# Substitutions in a minibinder against a MaoC family dehydratase

## The starting design

The starting design is a 65-residue minibinder that lays two helices across several strands and a loop of its target, a MaoC family dehydratase from Sphingobacterium. All structures and effects described here come from comparing computed models, and none is measured.

Target sequence: MITINNFEEYKSYEGKQLGFSDWHKIDQEQINRFAEATLDHQWIHVDQEKAESVGPFKSTIAHGYLTLSLIPYLWKQIADVRNVKMEINYGIENLKFGQAVLVNSEVQLHAKVKSILNLRGVVKAVIEATLVIRDNAKPAYVGDVIFLYHFK

Starting binder sequence: QGFSHFSNKIEDMSDFLELVKELVAEEGELSEEQLRILEVVANNYGSEKALQALKDYRARKAAAQ

Computed backbone of the complex, before any changes:
């Protein structure tokens, strides 16, 4: 985990990898809870018997949006941005889902600073987020996660 | 909001409002991107004065075209 205390430190990482989260296992219980919360009970996610017998992956899979929704949790393991009056989840751009995440797979967030824009202490940070799947060459997704900050 | 750092201090809102007033009064033009990030921050502070200042700036910029 790295600490970023101000705009200058954030800017110094532009074009660089900030780090990796811990590995996180997505189990069936987490998938089922996400299905309940989002009302997305598609059989490929929640019906283990059907997914194993007739599904294309021979397994249930995580919702793509479940894997995306882990970003706030995984990001906190990579970077601690301090001395802020306000931090805002501004948006997500250019997100492409790729490899399906089978149940009980482990995922890890990789974060690279793509750009840092400063407007007198109002800072826009564009973070290239890659969700890696353990022992798989293809990521679950790559996209740009955008944070706004108002630094002290 | 997931990563939002809560600010309910009147001082932080006032500091932001003064920043907006300075930026809209300056000679240089604010880009569309800069205006959008200021509007988002203004909304998150609940600063109607900052939002109005940005709206007035857009109107002046449009009239000057």
């Amino acid at each position: 985990m790295i600490t970023i205390n101000n705009f200058e430190e954030y800017k110094s990482y532009e074009g660089k990898q900030l780090g990796f989260s811990d590995w996180h296992k997505i189990d069936q219980e987490q998938i089922n809870r996400f299905a309940e919360a989002t009302l997305d009970h598609q059989w490929i996610h929640v019906d283990q018997e059907k997914a194993e017998s007739v599904g294309p992956f021979k397994s249930t899979i995580a919702h793509g949006y479940l894997t995306l929704s882990l970003i706030p949790y995984l990001w906190k393991q990579i970077a601690d941005v301090r001395n802020v009056k306000m931090e805002i989840n501004y948006g997500i751009e250019n997100l492409k889902f790729g490899q399906a995440v089978l149940v009980n797979s482990e995922v890890q967030l990789h974060a690279k600073v793509k750009s840092i824009l400063n407007l007198r202490g109002v800072v826009k940070a564009v973070i290239e987020a890659t969700l890696v799947i353990r022992d798989n060459a293809k990521p679950a997704y790559v996209g740009d996660v955008i944070f706004l900050y108002h630094f002290k | 909001q997931g990563f939002s750092h809560f600010s309910n201090k009147i001082e932080d809102m006032s500091d932001f409002l003064e920043l907006v007033k300075e930026l809209v009064a300056e000679e240089g033009e604010l880009s569309e991107e800069q205006l959008r990030i200021l509007e988002v921050v203004a909304n998150n502070y609940g600063s109607e004065k900052a939002l109005q200042a940005l709206k007035d700036y857009r109107a002046r910029k449009a009239a000057a075209q």

Near the binder's N terminus, F3 rests against target P72, W75, K76, N89 and F147, while S4 and H5 form hydrogen bonds with the target backbone. Further along helix 1, binder F16 meets target V122 and H150, and binder L19 and L23 lie against target R120. Helix 2 presents I37, L38, V40, N44 and Y45 to a largely nonpolar surface made up of target M86, I88, Y90, L119, L148 and H150. Salt bridges join binder D15 to target K85, binder E22 and E26 to target R120, and binder E33 to target K124.

Each variant is made from, and compared with, the working design, meaning the best design up to that point.

## Variant 1: F3→P + L38→Y

With F3→P + L38→Y, predicted binding is weaker than for the starting design. Proline in helix 1 keeps none of the contacts that F3 makes around target W75 and F147. In helix 2, L38 touches target L119, whereas tyrosine reaches target V122 and hydrogen bonds to the backbone of L119 and R120. The binder also shifts, separating its F16, L23 and V40 from target V122, L119 and L148, respectively. The new hydrogen bonds apparently do not repay the lost packing, although either substitution could be responsible.

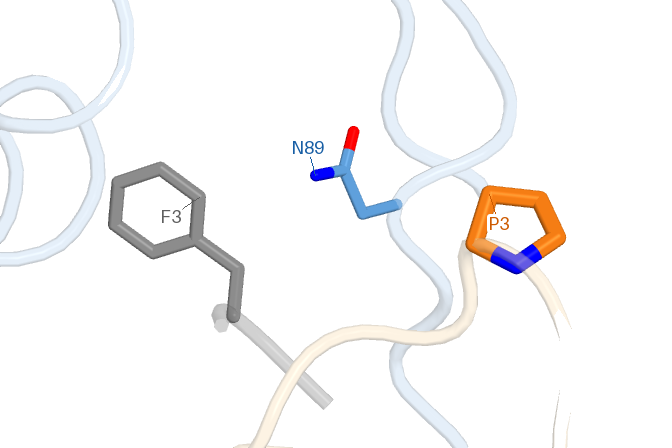
F3→P near target N89, with the old binder laid onto the new pose and, as in all close-ups, the old side chain gray, the new one orange and target residues blue. The close-ups each come from a single predicted structure, whose polar contacts are dashed; the text counts only contacts that most of the models share.

## Variant 2: F6→L + E26→D

Computed binding goes down with F6→L + E26→D. F6 in helix 1 only grazes target K85, and leucine makes no lasting contact. E26, in the loop between the helices, forms a salt bridge with target R120 that aspartate does not keep. Aspartate has the same charge but is one methylene shorter, so insufficient reach is a plausible cause, though the substitutions are not tested separately.

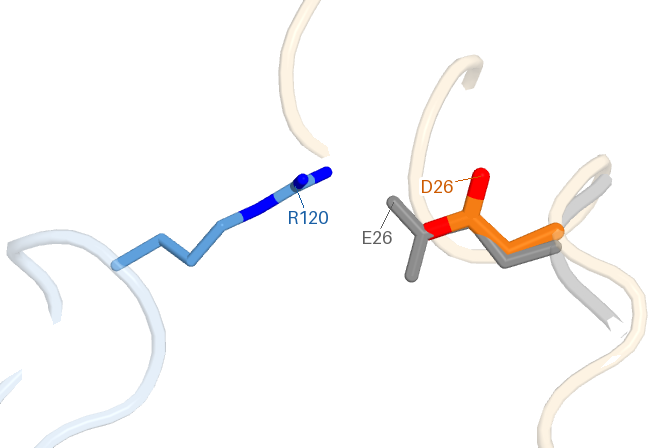
E26→D beside target R120.

## Variant 3: F3→Y + D12→T

The helix 1 pair F3→Y + D12→T gives weaker predicted binding. Threonine at position 12 lies against target K85, as aspartate does. Tyrosine at position 3, however, loses the phenylalanine's contacts and merely brushes target E87. Its hydroxyl may be hard to accommodate near target W75 and F147, but a cost from the threonine cannot be excluded.

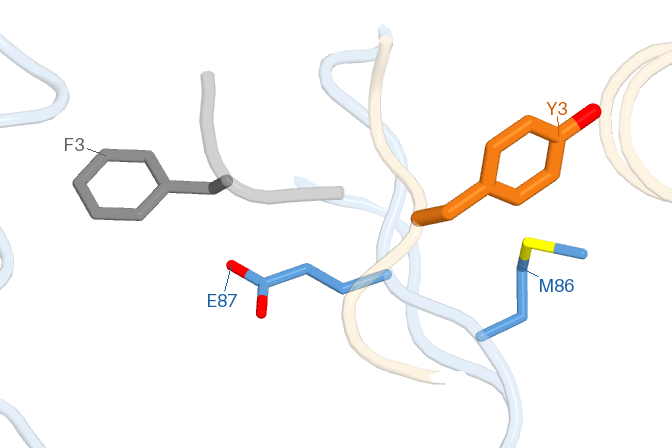
F3→Y with target M86 and E87, the old binder laid onto the new pose.

## Variant 4: L23→A

L23→A alone lowers computed binding, so the starting design remains the working design. This helix 1 leucine touches target L119 and R120, while alanine reaches only R120. In this sequence context, the lost nonpolar contact with L119 probably goes uncompensated.

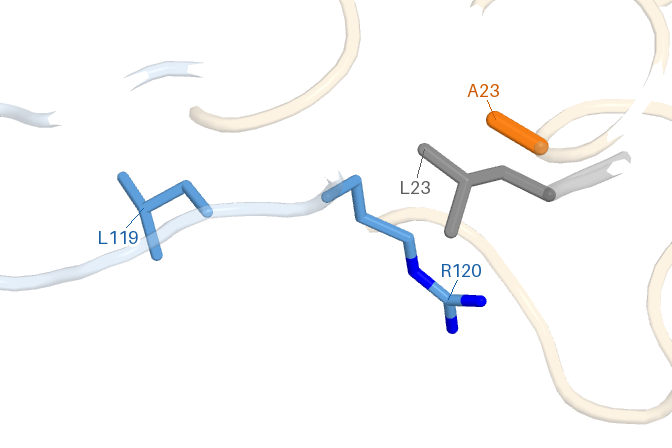
L23→A beside target L119 and R120.

## Variant 5: V41→M

Predicted binding is stronger with V41→M, and the substitution is carried forward. From helix 2, valine only skims target M86, I88, V122 and L148. Methionine settles against M86 and I88 and extends to target Y149 and H150. Its longer, flexible, nonpolar side chain appears to fill space over the strands that valine leaves open.

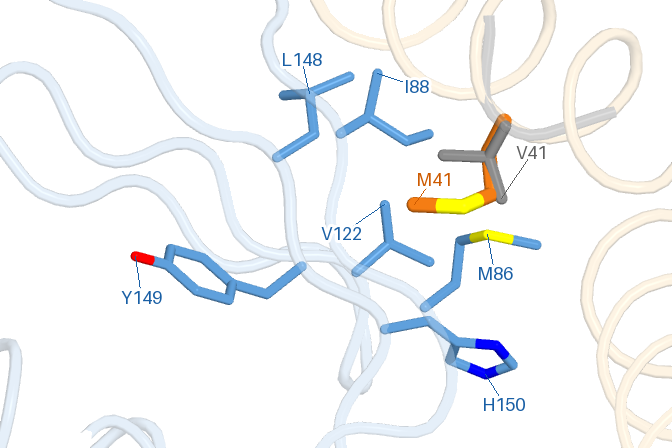
V41→M among target M86, I88, V122, L148, Y149 and H150.

## Variant 6: V40→K + N44→E

Against the new working design, V40→K + N44→E makes predicted binding much weaker. Binder V40 contacts target I88, Y90 and L148, and lysine gives up I88. Glutamate at position 44 retains the asparagine's contact with target I88 and adds M86, while binder F16 loses target V122. Much of the contact survives, so the likely penalty is chemical: charged groups shed water at a cost that this nonpolar surface cannot offset.

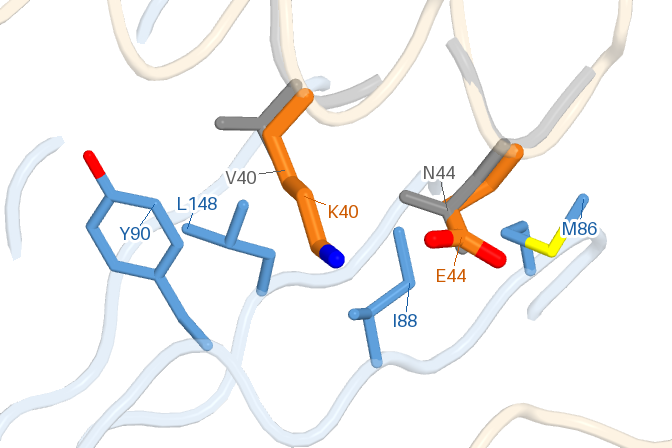
V40→K + N44→E facing target M86, I88, Y90 and L148.

## Variant 7: I37→V

I37→V leaves computed binding essentially unchanged and is not adopted. Isoleucine in helix 2 touches target V122, K124 and L148. The smaller valine lets go of V122, while binder E33 gains packing against K124. These modest changes may cancel.

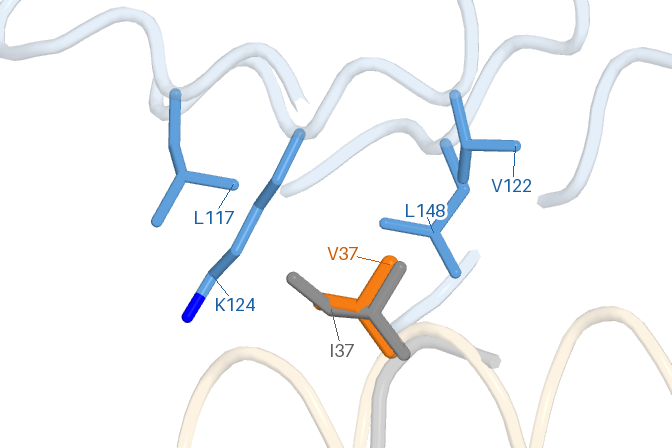
I37→V with target L117, V122, K124 and L148.

## Variant 8: S14→D + E26→S

For S14→D + E26→S, computed binding goes down. Binder position 14 has no persistent contact with the target as either serine or aspartate. At position 26, serine replaces the salt bridge to target R120 with a glancing touch. Together with variant 2, this suggests that both the charge and the length of glutamate matter, although each variant carries a second substitution.

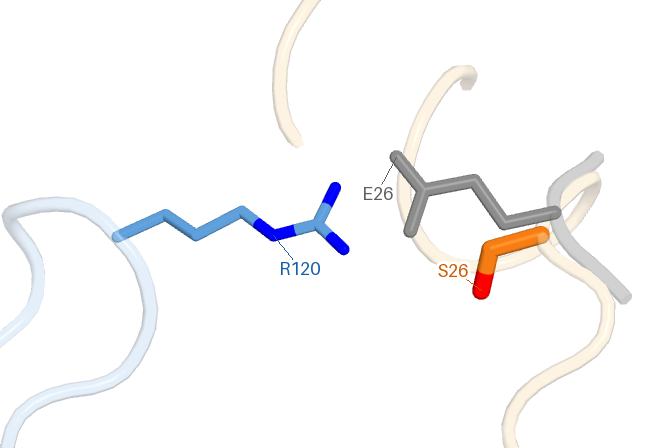
E26→S beside target R120.

## Variant 9: L23→Q + M41→L

Combining L23→Q + M41→L sharply weakens predicted binding. In the working design, L23 contacts target L119 and R120, and M41 contacts target M86, I88, Y149 and H150. The variant cannot be placed reliably on the target, so its contacts offer no explanation. Branched leucine may fit poorly where methionine extends, and polar glutamine may add a cost of its own.

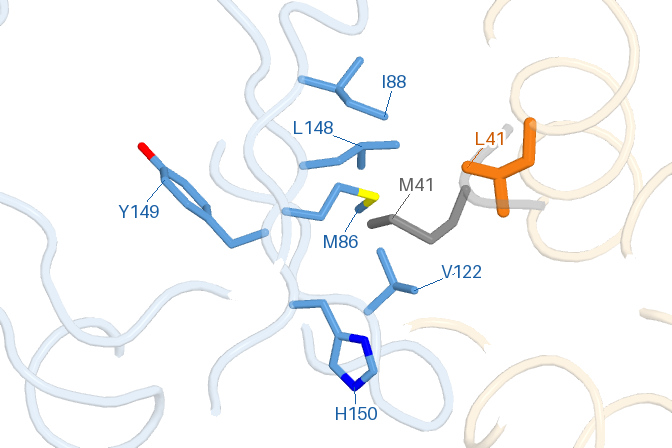
M41→L with target M86, I88, V122, L148, Y149 and H150.

## Variant 10: I37→T

Predicted binding is weaker after I37→T. Of the isoleucine's contacts with target V122, K124 and L148, threonine retains only L148. Valine is similar in size and is tolerated, so the loss probably reflects a polar hydroxyl in a site that prefers hydrocarbon.

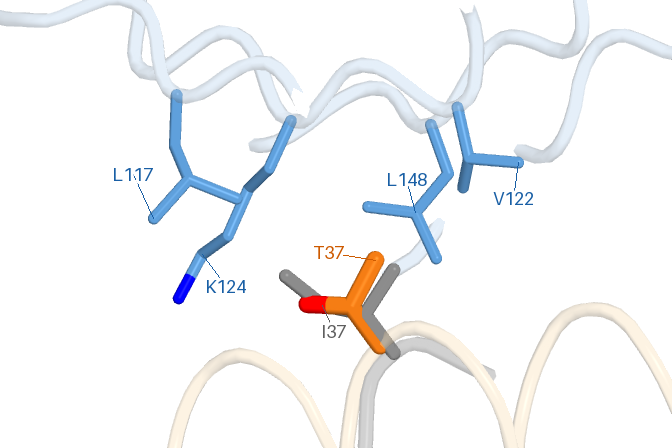
I37→T with target L117, V122, K124 and L148.

## Variant 11: E18→K

E18→K has no appreciable effect on computed binding and is not retained. Neither side chain engages the target steadily from this helix 1 position, which is consistent with its tolerance of a charge reversal.

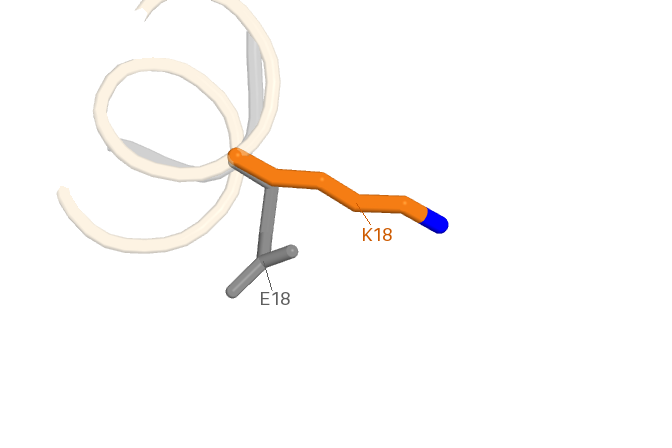
E18→K, with no target residue near enough to be drawn.

## Variant 12: E33→A + N44→G

Computed binding falls steeply with E33→A + N44→G. Beforehand, binder E33 forms a salt bridge with target K124 and binder N44 touches target I88; afterward, the binder's placement is uncertain. Alanine cannot form the bridge, and glycine both removes a side chain and tends to destabilize helices. Either change could loosen the hold of helix 2.

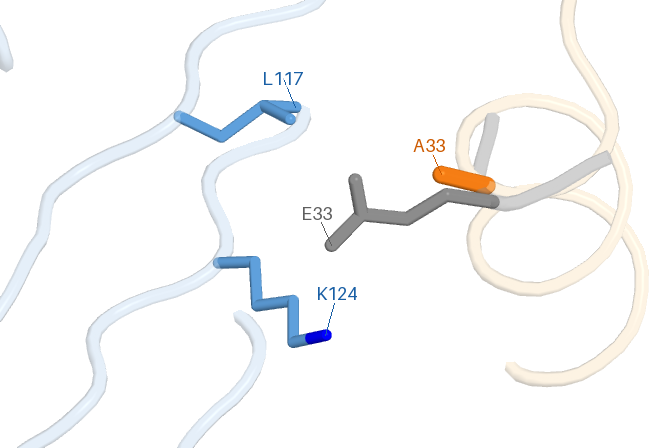
E33→A near target L117 and K124, with the variant laid onto the earlier design's pose.

## Variant 13: L38→M + M41→A

The variant L38→M + M41→A shows far weaker predicted binding. It alters the leucine that touches target L119 and the methionine that spans target M86, I88, Y149 and H150, and no dependable bound arrangement emerges. Alanine is smaller even than the original valine, so a gap at position 41 is a reasonable inference, with the contribution of position 38 unresolved.

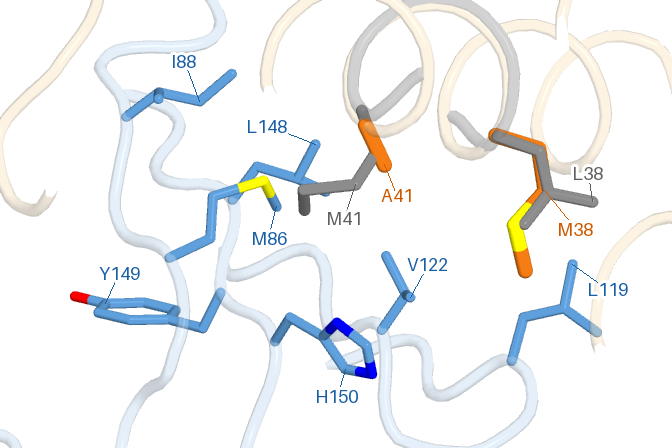
L38→M + M41→A with target M86, I88, L119, V122, L148, Y149 and H150.

## Variant 14: R36→K

With R36→K, predicted binding stays about the same, and the working design is unchanged. Arginine and lysine both make only marginal contact with target Y90 from helix 2. The exchange preserves the positive charge and seems to disturb little.

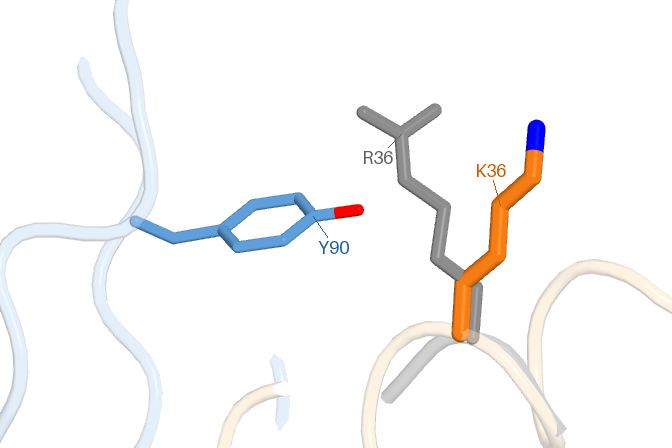
R36→K beside target Y90.

## Variant 15: L23→A + I37→V

Computed binding goes up with L23→A + I37→V, and both substitutions join M41 in the working design. Alanine again keeps target R120 and loses L119. Valine retains the isoleucine's contacts with target V122 and L148 and trades K124 for Y90 and L119. Elsewhere, binder L19 moves from target R120 to G121, binder E33 gains target L119, and binder Q34 gains target R120. Binder F16 and L38 lose target V122 and L119, respectively.

The single substitutions do not anticipate this result, since L23→A is unfavorable in the starting design and I37→V is neutral. The two smaller side chains may let the helices settle differently, with V37 and E33 taking over contact with target L119. However, L23→A is never tested alone alongside M41, so its effect could also depend on that methionine.

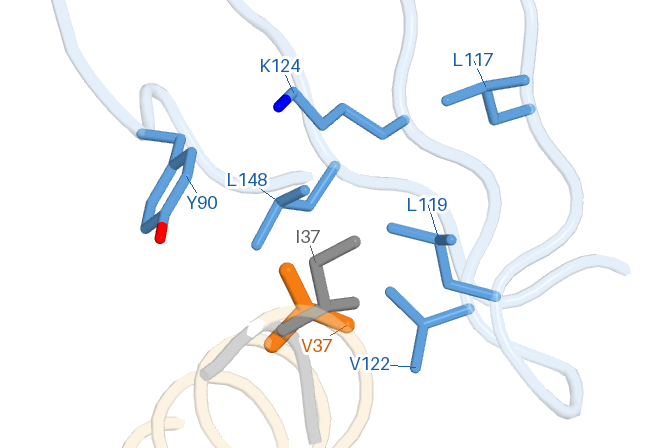
I37→V among target Y90, L117, L119, V122, K124 and L148.

## Variant 16: L19→Y

L19→Y makes predicted binding much weaker than for the updated working design. Leucine rests against target G121, whereas tyrosine contacts both R120 and G121 and hydrogen bonds to their backbone. These added contacts do not explain the loss. One possibility is that the bulky ring is hard to accommodate against the target loop.

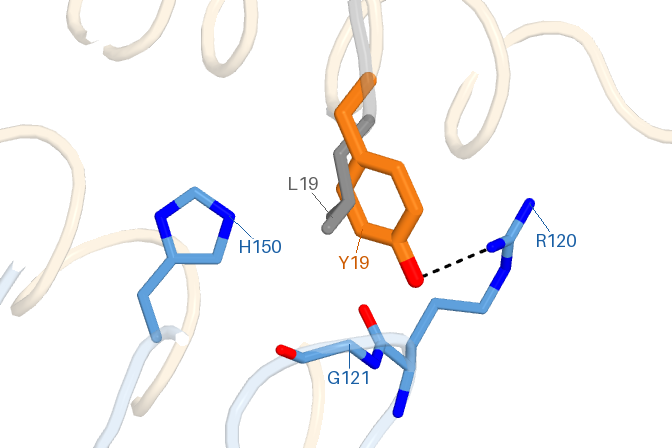
L19→Y near target R120, G121 and H150.

## Variant 17: E33→D + M41→W

After E33→D + M41→W, computed binding drops markedly. In the working design, E33 touches target L119 and pairs with K124, while M41 now contacts target M86, I88, V122, L148, Y149 and H150. The variant's position on the target is too uncertain to assign contacts. Tryptophan may overfill the methionine's site, and aspartate may fall short of K124, but their effects cannot be separated.

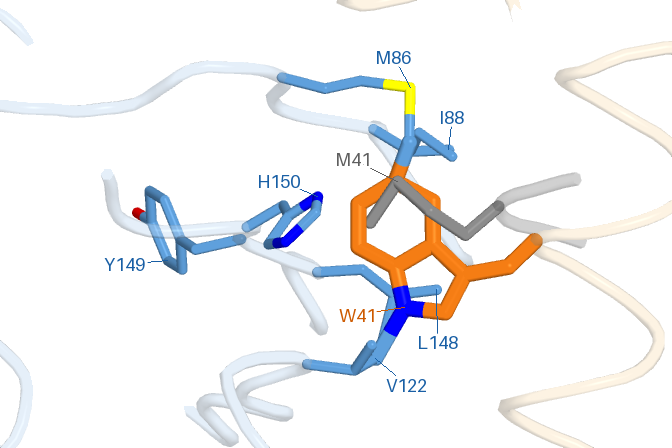
M41→W with target M86, I88, V122, L148, Y149 and H150.

## The final design: L23→A + I37→V + V41→M

The best design overall is variant 15, which differs from the start by L23→A + I37→V + V41→M. Its predicted binding is much stronger than that of the starting design, and its interface is modelled with confidence.

Final binder sequence: QGFSHFSNKIEDMSDFLELVKEAVAEEGELSEEQLRVLEVMANNYGSEKALQALKDYRARKAAAQ

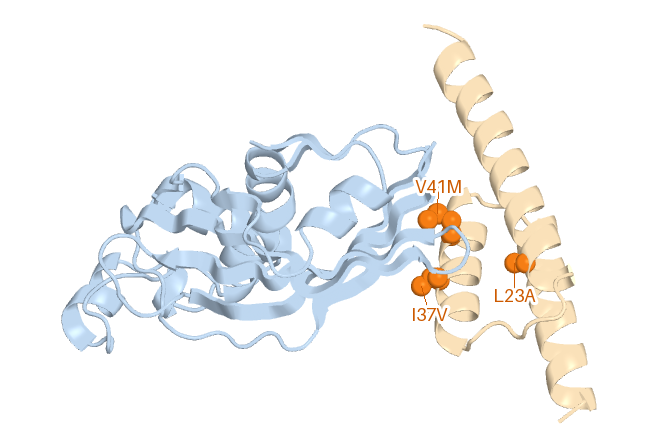
The whole final complex, with the target pale blue, the binder pale orange and the side chains from L23→A + I37→V + V41→M as orange spheres.

## What this target wants from a binder

The predictions favor a helix with a closely fitted nonpolar face over target M86, I88, Y90, V122 and L148. Methionine at binder position 41 is the only substitution that helps in isolation, and variants with alanine, leucine or tryptophan there all fare much worse, each alongside a second substitution. Position 37 suits valine or isoleucine over threonine. V40 and N44 extend this face, where introducing charges at both is strongly disfavored, and binder F16 and Y45 supply aromatic contacts with target H150.

Near target L119, R120 and G121, the preferred size depends on context. Binder position 19 favors leucine over tyrosine, and alanine at position 23 is favored in the company of V37 and M41 but not in the starting sequence. Variants replacing binder F3 lose ground early, yet that residue is absent from the final contacts, so its lasting role is uncertain.

Around the nonpolar center, the predictions favor keeping acidic partners for the target's basic residues: binder E26 for R120, binder E33 for K124 and, though never varied, binder D15 for K85. Binder positions 18 and 36 tolerate lysine without benefit. The changes to avoid are shortening the bridging glutamates, making the central face more polar, and adding bulky rings at the interface, even when they bring new hydrogen bonds.